# A nanobody against UPF0235 protein BB934_13985

A methionine projects from a helix of UPF0235 protein BB934_13985, at a site it shares with small helical residues and two lysines. This protein is the target, and the binder is a nanobody of 118 residues. All structures and binding effects described here come from computation, not from measurement.

Target sequence: METSAWRVRPDGLEVRVRVTPRGGRDAIDGVETLSDGRPVLKVRVRAVPEDGAANEGVRRLLAKALKVPASAVSLEAGATARLKIFSISGEGGMLAAALAKLTGRESP

Starting nanobody: EVQLVESGGGLVQPGGSLRLSCAASDYISSIDLMGWYRQAPGKGREFVAAIFSDGGTHYADSVKGRFTISRDNSKNTVYLQMNSLRAEDTAVYYCAALLKSNWQRAYWGQGTQVTVSS

Structure prediction before any mutation:
Amino acid sequence: METSAWRVRPDGLEVRVRVTPRGGRDAIDGVETLSDGRPVLKVRVRAVPEDGAANEGVRRLLAKALKVPASAVSLEAGATARLKIFSISGEGGMLAAALAKLTGRESP
Amino acid sequence: EVQLVESGGGLVQPGGSLRLSCAASDYISSIDLMGWYRQAPGKGREFVAAIFSDGGTHYADSVKGRFTISRDNSKNTVYLQMNSLRAEDTAVYYCAALLKSNWQRAYWGQGTQVTVSS
């Protein structure tokens, strides 16, 4: 059962992302649960709704938010046009802690 | 280079408590996130807990409610209070730090052994 939008891996972090192109700005909007129960990280990017441009926008946004170089962020899969899987190389547990903080999912 | 030195490990009975310390040397004002990992015999390293420079905390599910991470900024030291210890908590515990400039690269201590046995 998927209970988080991200998953710690031995070499980093894997994140399920729902992308809104032409979002007016580049932003992480938080975590949303899809109608099928899967949590996703909501992101907006200024990029046009072309897949390559949107993917690059998300890659840069994640790299900036997690203070890693852009080369550390890769697109791994897309199940649909709106849902994508990205990976971030680094210390996965620490990166997950950072995403939890950024999205307000920290312990009280 | 950041150097991290762990202390406070030891042998304890199930249900007991230990407090680990991690002292950072040289330039802790540039540290954004500190935390603890552990590695049990024959297993990979596992995230335990992290504390941000602003005091926010995050815990692995396996330790929530039993472990508390804290930070003393005046001493550049992070602590892990471990309560209600179980045999499965037996591991070498490593301190880790991420710098404000680059979260991809972690700095590690040499580790301190915690053994929980009846």

Numbering runs sequentially along each chain and follows no antibody scheme. In the starting model, the methionine, target M94, lies against binder L33, Y37 and L98, while target K67 and K101 form salt bridges with binder D32 and D54. A script chooses the mutations, and each variant is built on the running best and compared with it.

## L33→W

Binder L33, in CDR1, rests against target M94. With tryptophan here, the nanobody is predicted to bind far worse, and the mutation is dropped. No reliable bound structure emerges, plausibly because the indole is too bulky for the space beside the methionine.

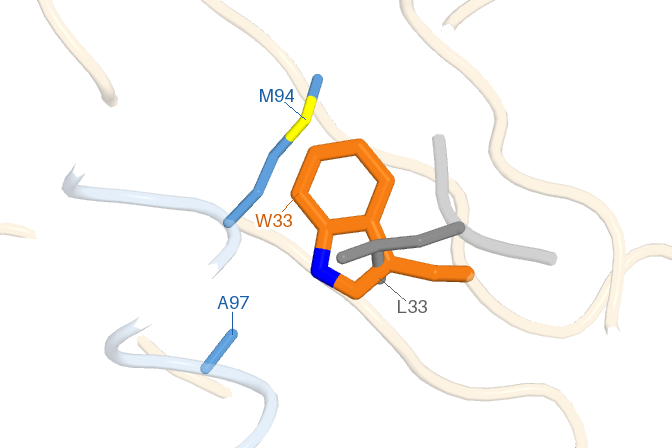
L33→W near target M94 and A97, with the old side chain in gray, the new one in orange and target residues in blue. The close-ups each come from a single predicted structure, whose polar contacts are dashed; the description keeps to bonds found in a majority of the models.

## S101→L

Binder S101, in CDR3, only grazes target K67. Modelled in complex, the leucine variant seems no different as a binder, and serine stays. Leucine makes equally little contact, so its added hydrophobic surface probably finds nothing to cover.

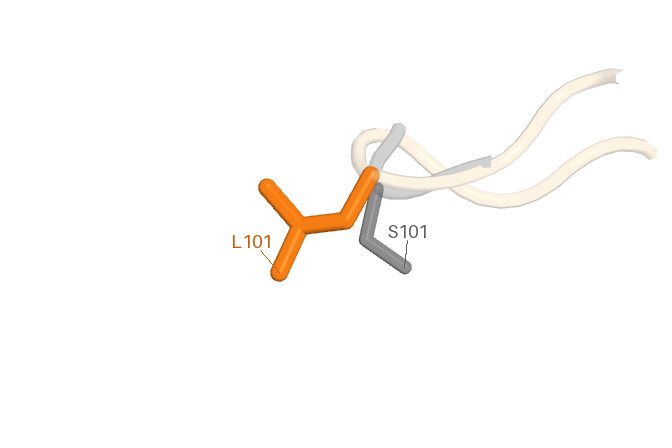
S101→L, with no target residue close enough to be drawn.

## D32→S/L33→Q/D54→Y/A96→L

Binder D32 and D54 pair with target K67 and K101, while binder L33 and, faintly, A96 touch target M94. Predicted binding suffers greatly, and the variant is set aside without a dependable pose. Losing both acidic partners of the lysines could be costly, as could a polar group beside the methionine, but these effects cannot be separated.

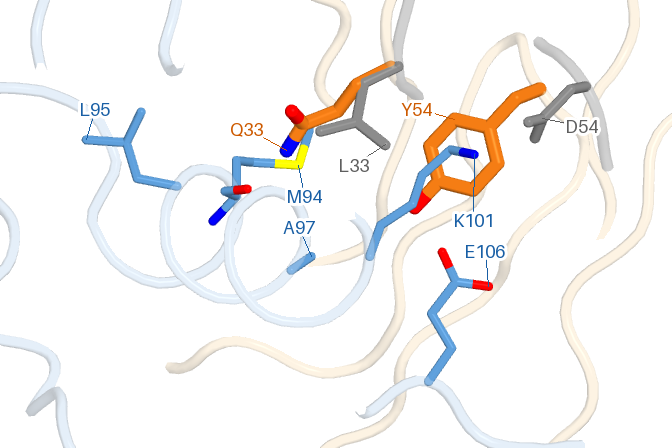
D54→Y and L33→Q laid onto the earlier pose, with target M94, L95, A97, K101 and E106.

## D54→N/A97→V/L98→V/N102→R

Binder D54 pairs with target K101, and binder L98 lies against target M94. Binder A97 just reaches that methionine, and binder N102 skims target K67, V68 and P69. In the model, this variant looks like a much worse binder than the running best and is discarded. Its placement is uncertain; a lost charge and a shorter side chain at M94 are both possible causes.

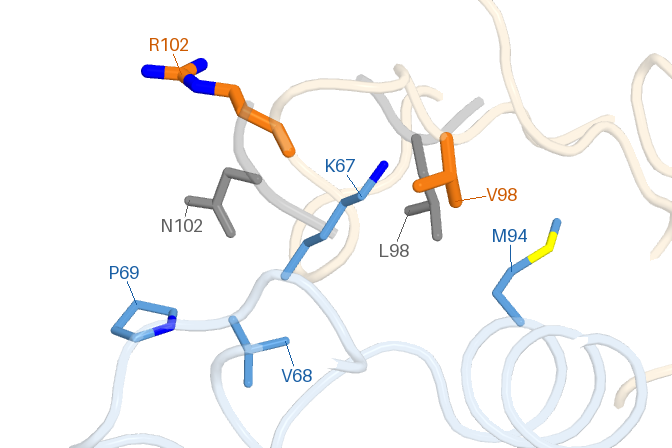
L98→V and N102→R with target K67, V68, P69 and M94.

## A50→D/T57→H/H58→L/N102→D

Binder H58 leans on target A97, which binder A50 only brushes. Binder T57 lightly touches target E106 and S107, as binder N102 does the target loop from K67 to P69. The variant is computed to perform far worse than the running best and is not kept. It yields no trustworthy complex. Burying a charge at binder position 50 is one of several possible explanations.

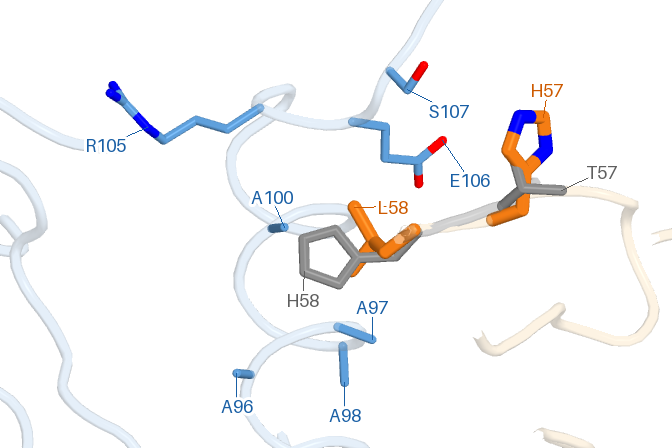
H58→L and T57→H laid onto the earlier pose, near target A97, A100, E106 and S107.

## A50→N

Binder A50, in CDR2, has marginal contact with target A97. The asparagine variant is expected to perform far worse than the running best, so alanine remains. The model cannot place the nanobody securely, which suggests that there is little room here for a larger, polar group.

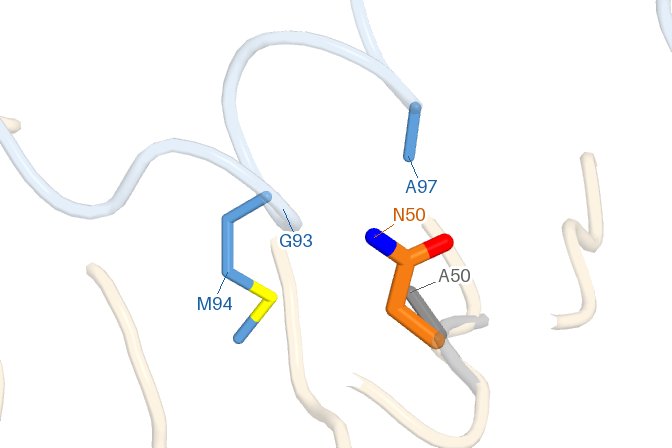
A50→N laid onto the earlier pose, with target G93, M94 and A97.

## F52→A/L98→Y

Binder F52 covers target A97, A98 and K101, and binder L98 meets target M94. This variant is predicted to bind far worse and is dropped. No clear binding mode survives. Removing one ring may leave a gap over the helix and adding another may crowd the methionine, though neither change is tested alone.

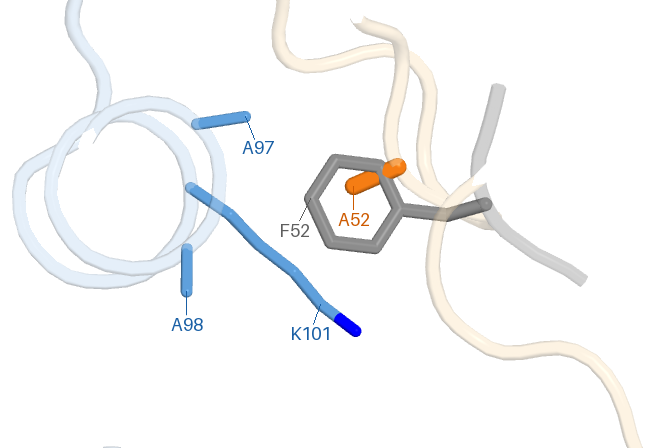
F52→A with target A97, A98 and K101.

## G35→E

Binder G35, in CDR1, lies just within reach of target M94. As modelled, the glutamate variant seems a much weaker binder, and glycine is retained. There is no convincing pose to inspect, but a long, charged side chain would probably intrude on the methionine's nonpolar surroundings.

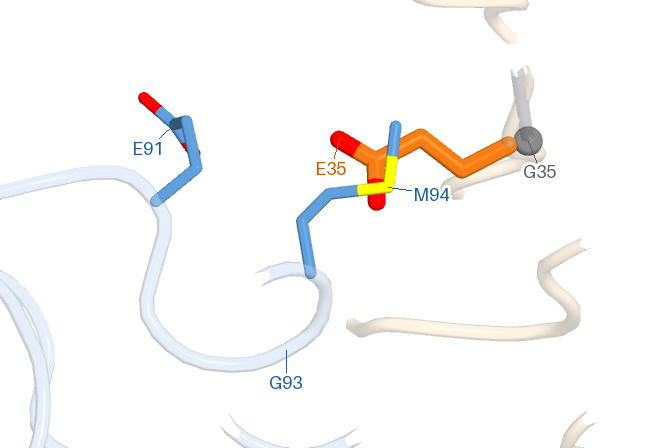
G35→E laid onto the earlier pose, with target E91, G93 and M94.

## G35→L/F52→I/T57→L/L98→R

Binder L98 and, more distantly, G35 border target M94. Binder F52 spans target A97, A98 and K101, and binder T57 grazes target E106 and S107. Computed binding falls sharply, and none of the mutations is kept. The complex is poorly defined, perhaps through crowding and charge near M94, perhaps through loss of the flat ring.

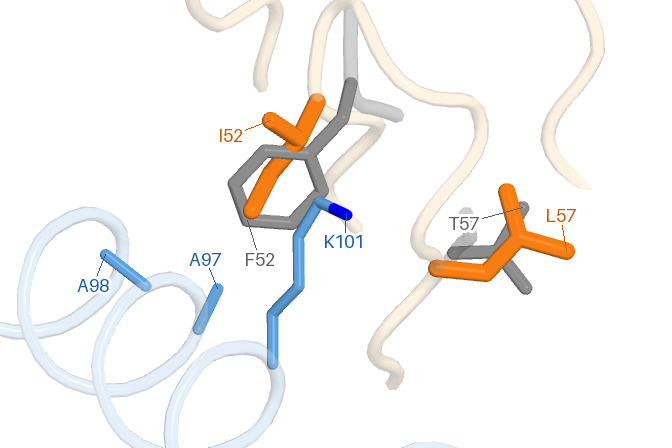
F52→I and T57→L laid onto the earlier pose, with target A97, A98 and K101.

## W103→I

Binder W103, in CDR3, nestles against target L66, K67 and A98 and shares a backbone hydrogen bond with K67. In the prediction, the isoleucine variant looks like a far worse binder than the running best and is discarded. It finds no reliable position, possibly because isoleucine cannot span this surface as an aromatic ring does.

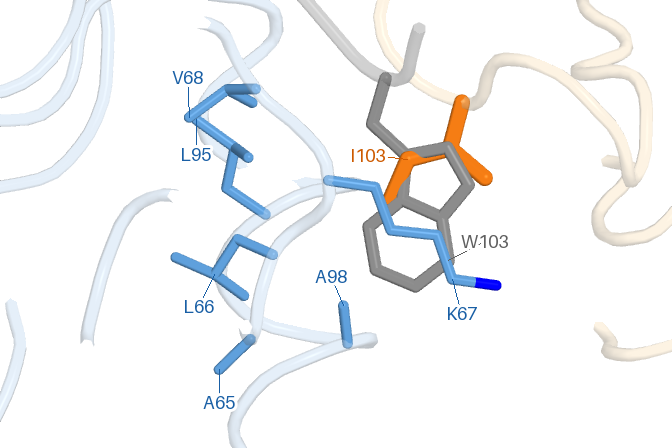
W103→I among target L66, K67, V68, L95 and A98.

## L33→I

Binder L33, in contact with target M94, is exchanged for its isomer. The variant is predicted to perform better than the running best and takes its place. I33 touches the same methionine, so the contacts do not explain the gain. Branching nearer the backbone may give a closer fit.

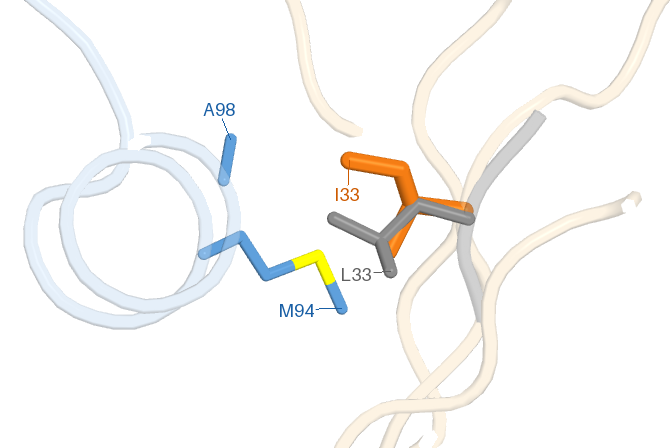
L33→I with target M94 and A98.

## Q104→L

Binder Q104, in CDR3, lies against target V68 and P69 and hydrogen-bonds to target S89. The leucine variant outperforms the running best in the model and is carried forward. L104 gives up the hydrogen bond and settles against P69 and S89. Nonpolar contact with the proline may be worth more than a bond for which water competes.

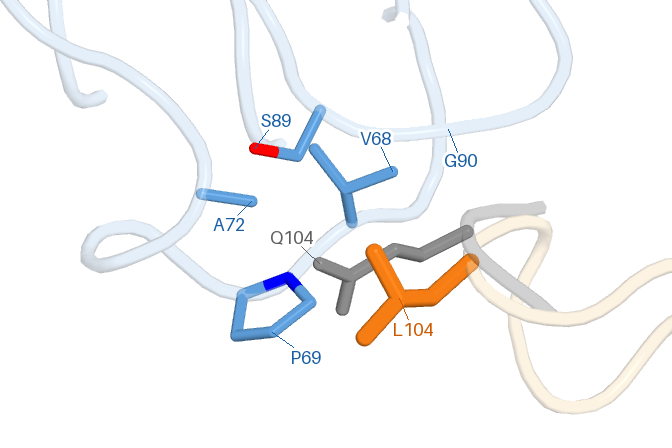
Q104→L with target V68, P69, A72, S89 and G90.

## F52→Y

Binder F52, in CDR2, lies across target A97, A98 and K101. The tyrosine variant is predicted to bind far worse, and phenylalanine stays. Y52 still touches A98 and K101 and hydrogen-bonds to the backbone of A97 and A98; binder Y37 and H58 also gain contacts with target G93 and A100, respectively. These contacts do not account for the loss. The hydroxyl may be shedding water only to meet helical backbone groups that already have partners.

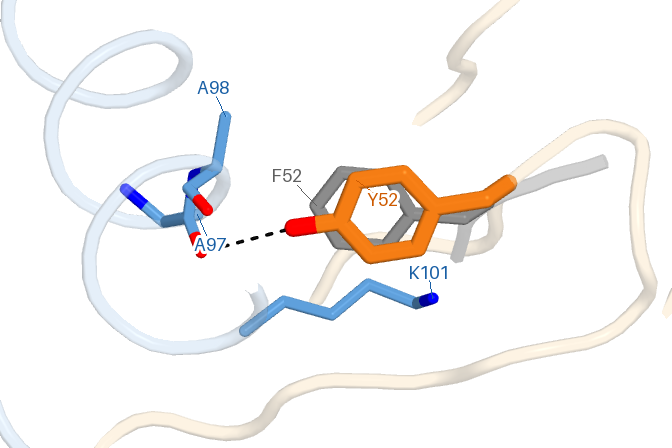
F52→Y with target A97, A98 and K101.

## I33→S/A50→N/H58→R/K100→Y

Binder I33 contacts target M94, binder H58 and, weakly, A50 contact target A97, and binder K100 brushes target K67. The modelled variant seems a much weaker binder and is set aside, lacking a credible pose. A50→N, damaging alone, may contribute, as may the loss of nonpolar bulk beside M94.

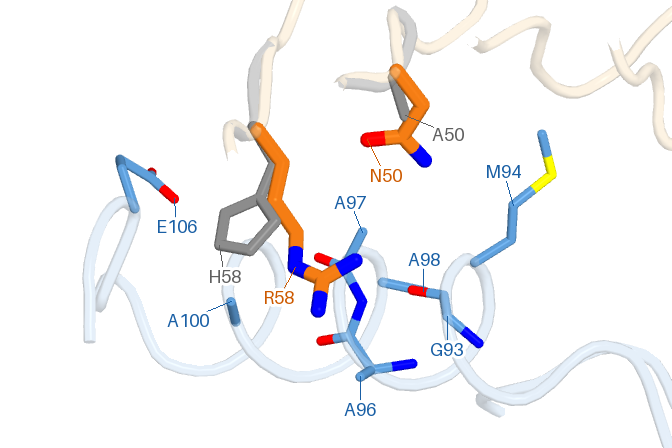
H58→R and A50→N laid onto the earlier pose, near target G93, M94, A97, A100 and E106.

## H58→R/A96→V/K100→R/W103→Y

Binder H58 rests on target A97, while binder A96 and K100 graze target M94 and K67, respectively. Binder W103 now contacts target L66, K67, L95 and A98. Predicted binding improves, and all four mutations enter the running best.

R58 extends along target A97, A100, K101 and E106 and hydrogen-bonds to the backbone of target R105. V96 presses against M94, and R100 stays peripheral. Y103 loses A98 but keeps the other contacts, including the backbone bond to K67. Elsewhere, binder F47 reaches target P108, and binder Y37 and D61 pick up hydrogen bonds to the target's G93 backbone and S107, respectively. Fuller enclosure of the methionine and a hold on the target's tail may both help, but no single mutation can be credited.

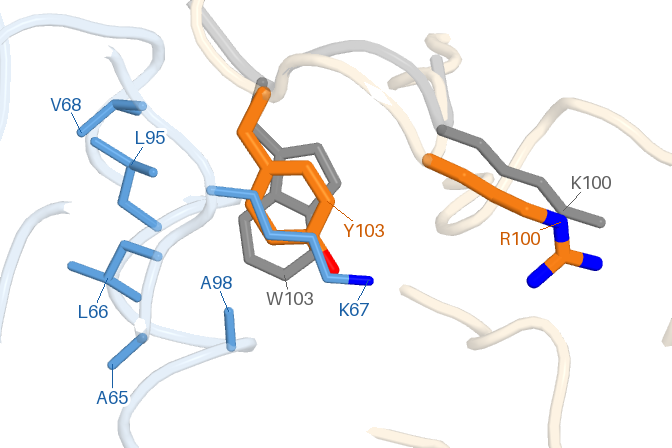
W103→Y and K100→R with target L66, K67, V68, L95 and A98.

## G56→T

Binder G56, in CDR2, scarcely reaches target K101. In the model, the threonine variant looks like a better binder than the running best and replaces it. T56 lies against K101, although binder R58 loses contact with target A100. The added support for the lysine's long side chain probably outweighs that loss.

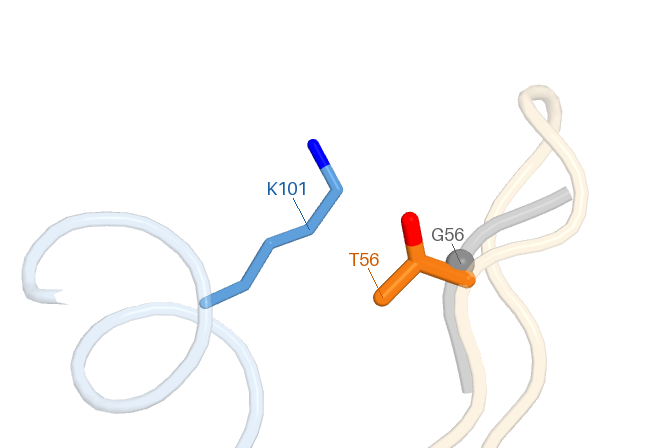
G56→T with target K101.

## R100→K

Binder R100, in CDR3, has only glancing contact with target K67. With lysine restored, the variant is computed to perform on par with the running best, which keeps its arginine. The contact remains marginal, and the two positive side chains appear interchangeable.

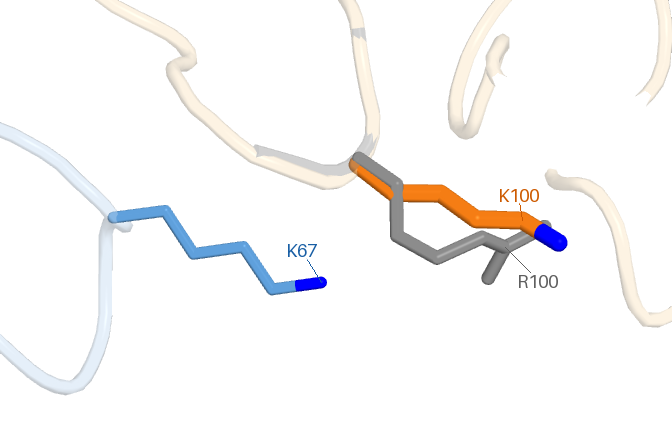
R100→K with target K67.

## I33→L

Binder I33 sits against target M94. Returned to leucine, the nanobody is expected to perform worse than the running best, so isoleucine stays. Leucine still touches the methionine. The preference thus holds in two backgrounds and probably reflects side-chain shape.

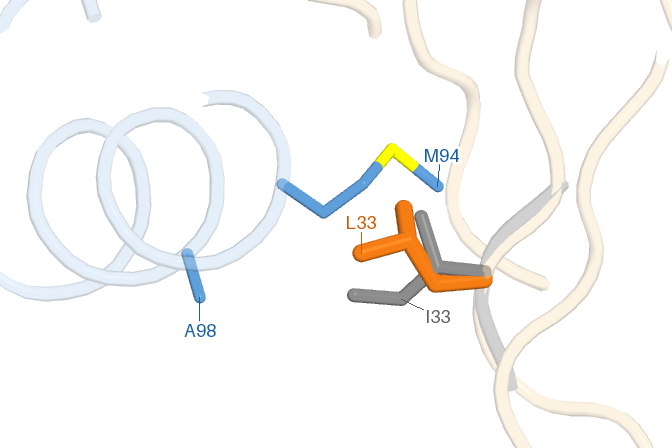
I33→L with target M94 and A98.

## M34→T/R100→H

Binder M34 makes slight contact with target M94, as binder R100 does with target K67. This variant is predicted to bind better and becomes the running best. Both new residues remain at the margins, so the contacts offer no explanation. Less positive charge near K67 or a subtle shift in CDR1 could contribute, but neither mutation is isolated.

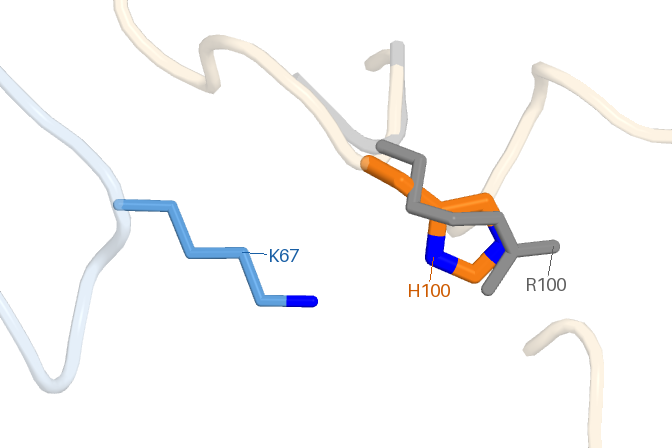
R100→H with target K67.

## The resulting design

The best design overall carries L33→I/M34→T/G56→T/H58→R/A96→V/K100→H/W103→Y/Q104→L. It is predicted to bind far better than the starting nanobody, and its interface is modelled with confidence.

Final sequence: EVQLVESGGGLVQPGGSLRLSCAASDYISSIDITGWYRQAPGKGREFVAAIFSDGTTRYADSVKGRFTISRDNSKNTVYLQMNSLRAEDTAVYYCVALLHSNYLRAYWGQGTQVTVSS

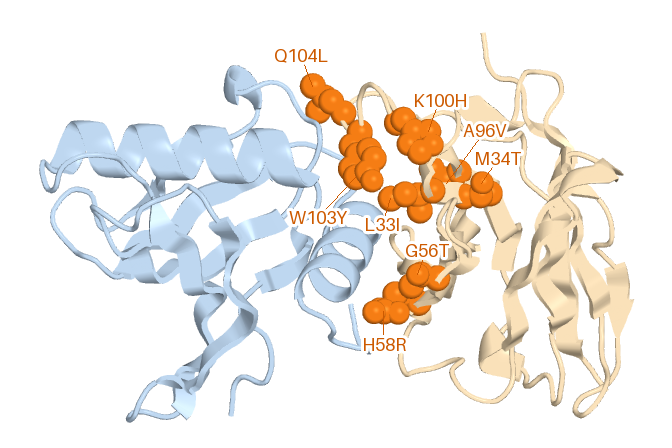
The whole final complex, with the target in pale blue, the binder in pale orange and side chains that differ from the start as orange spheres.

## What this target wants from a binder

The predictions favor a close-fitting, nonpolar enclosure for target M94, built from binder I33, Y37, V96 and L98. Y37 also hydrogen-bonds to the target backbone at G93 and M94, and binder F47 and W108 add framework contacts nearby. Isoleucine is preferred to leucine at position 33, and the neighboring G35 and A50 are best left small.

Along the target helix, the favored arrangement places binder F52 over target A97, A98 and K101, with binder T56 against that lysine and D54 matching its charge. Binder R58, D61 and K64 offer hydrogen bonds to the target's tail, though their separate worth is untested. Around target K67, the best model has an acid at binder position 32 and an aromatic ring at 103, with a leucine at 104 against target P69, A72 and S89.

The predictions argue against tryptophan at binder position 33, glutamate at 35, asparagine at 50, tyrosine at 52 and isoleucine at 103. They also caution against adding hydrogen bonds for their own sake: at both 52 and 104, the nonpolar side chain is favored over the one that forms them.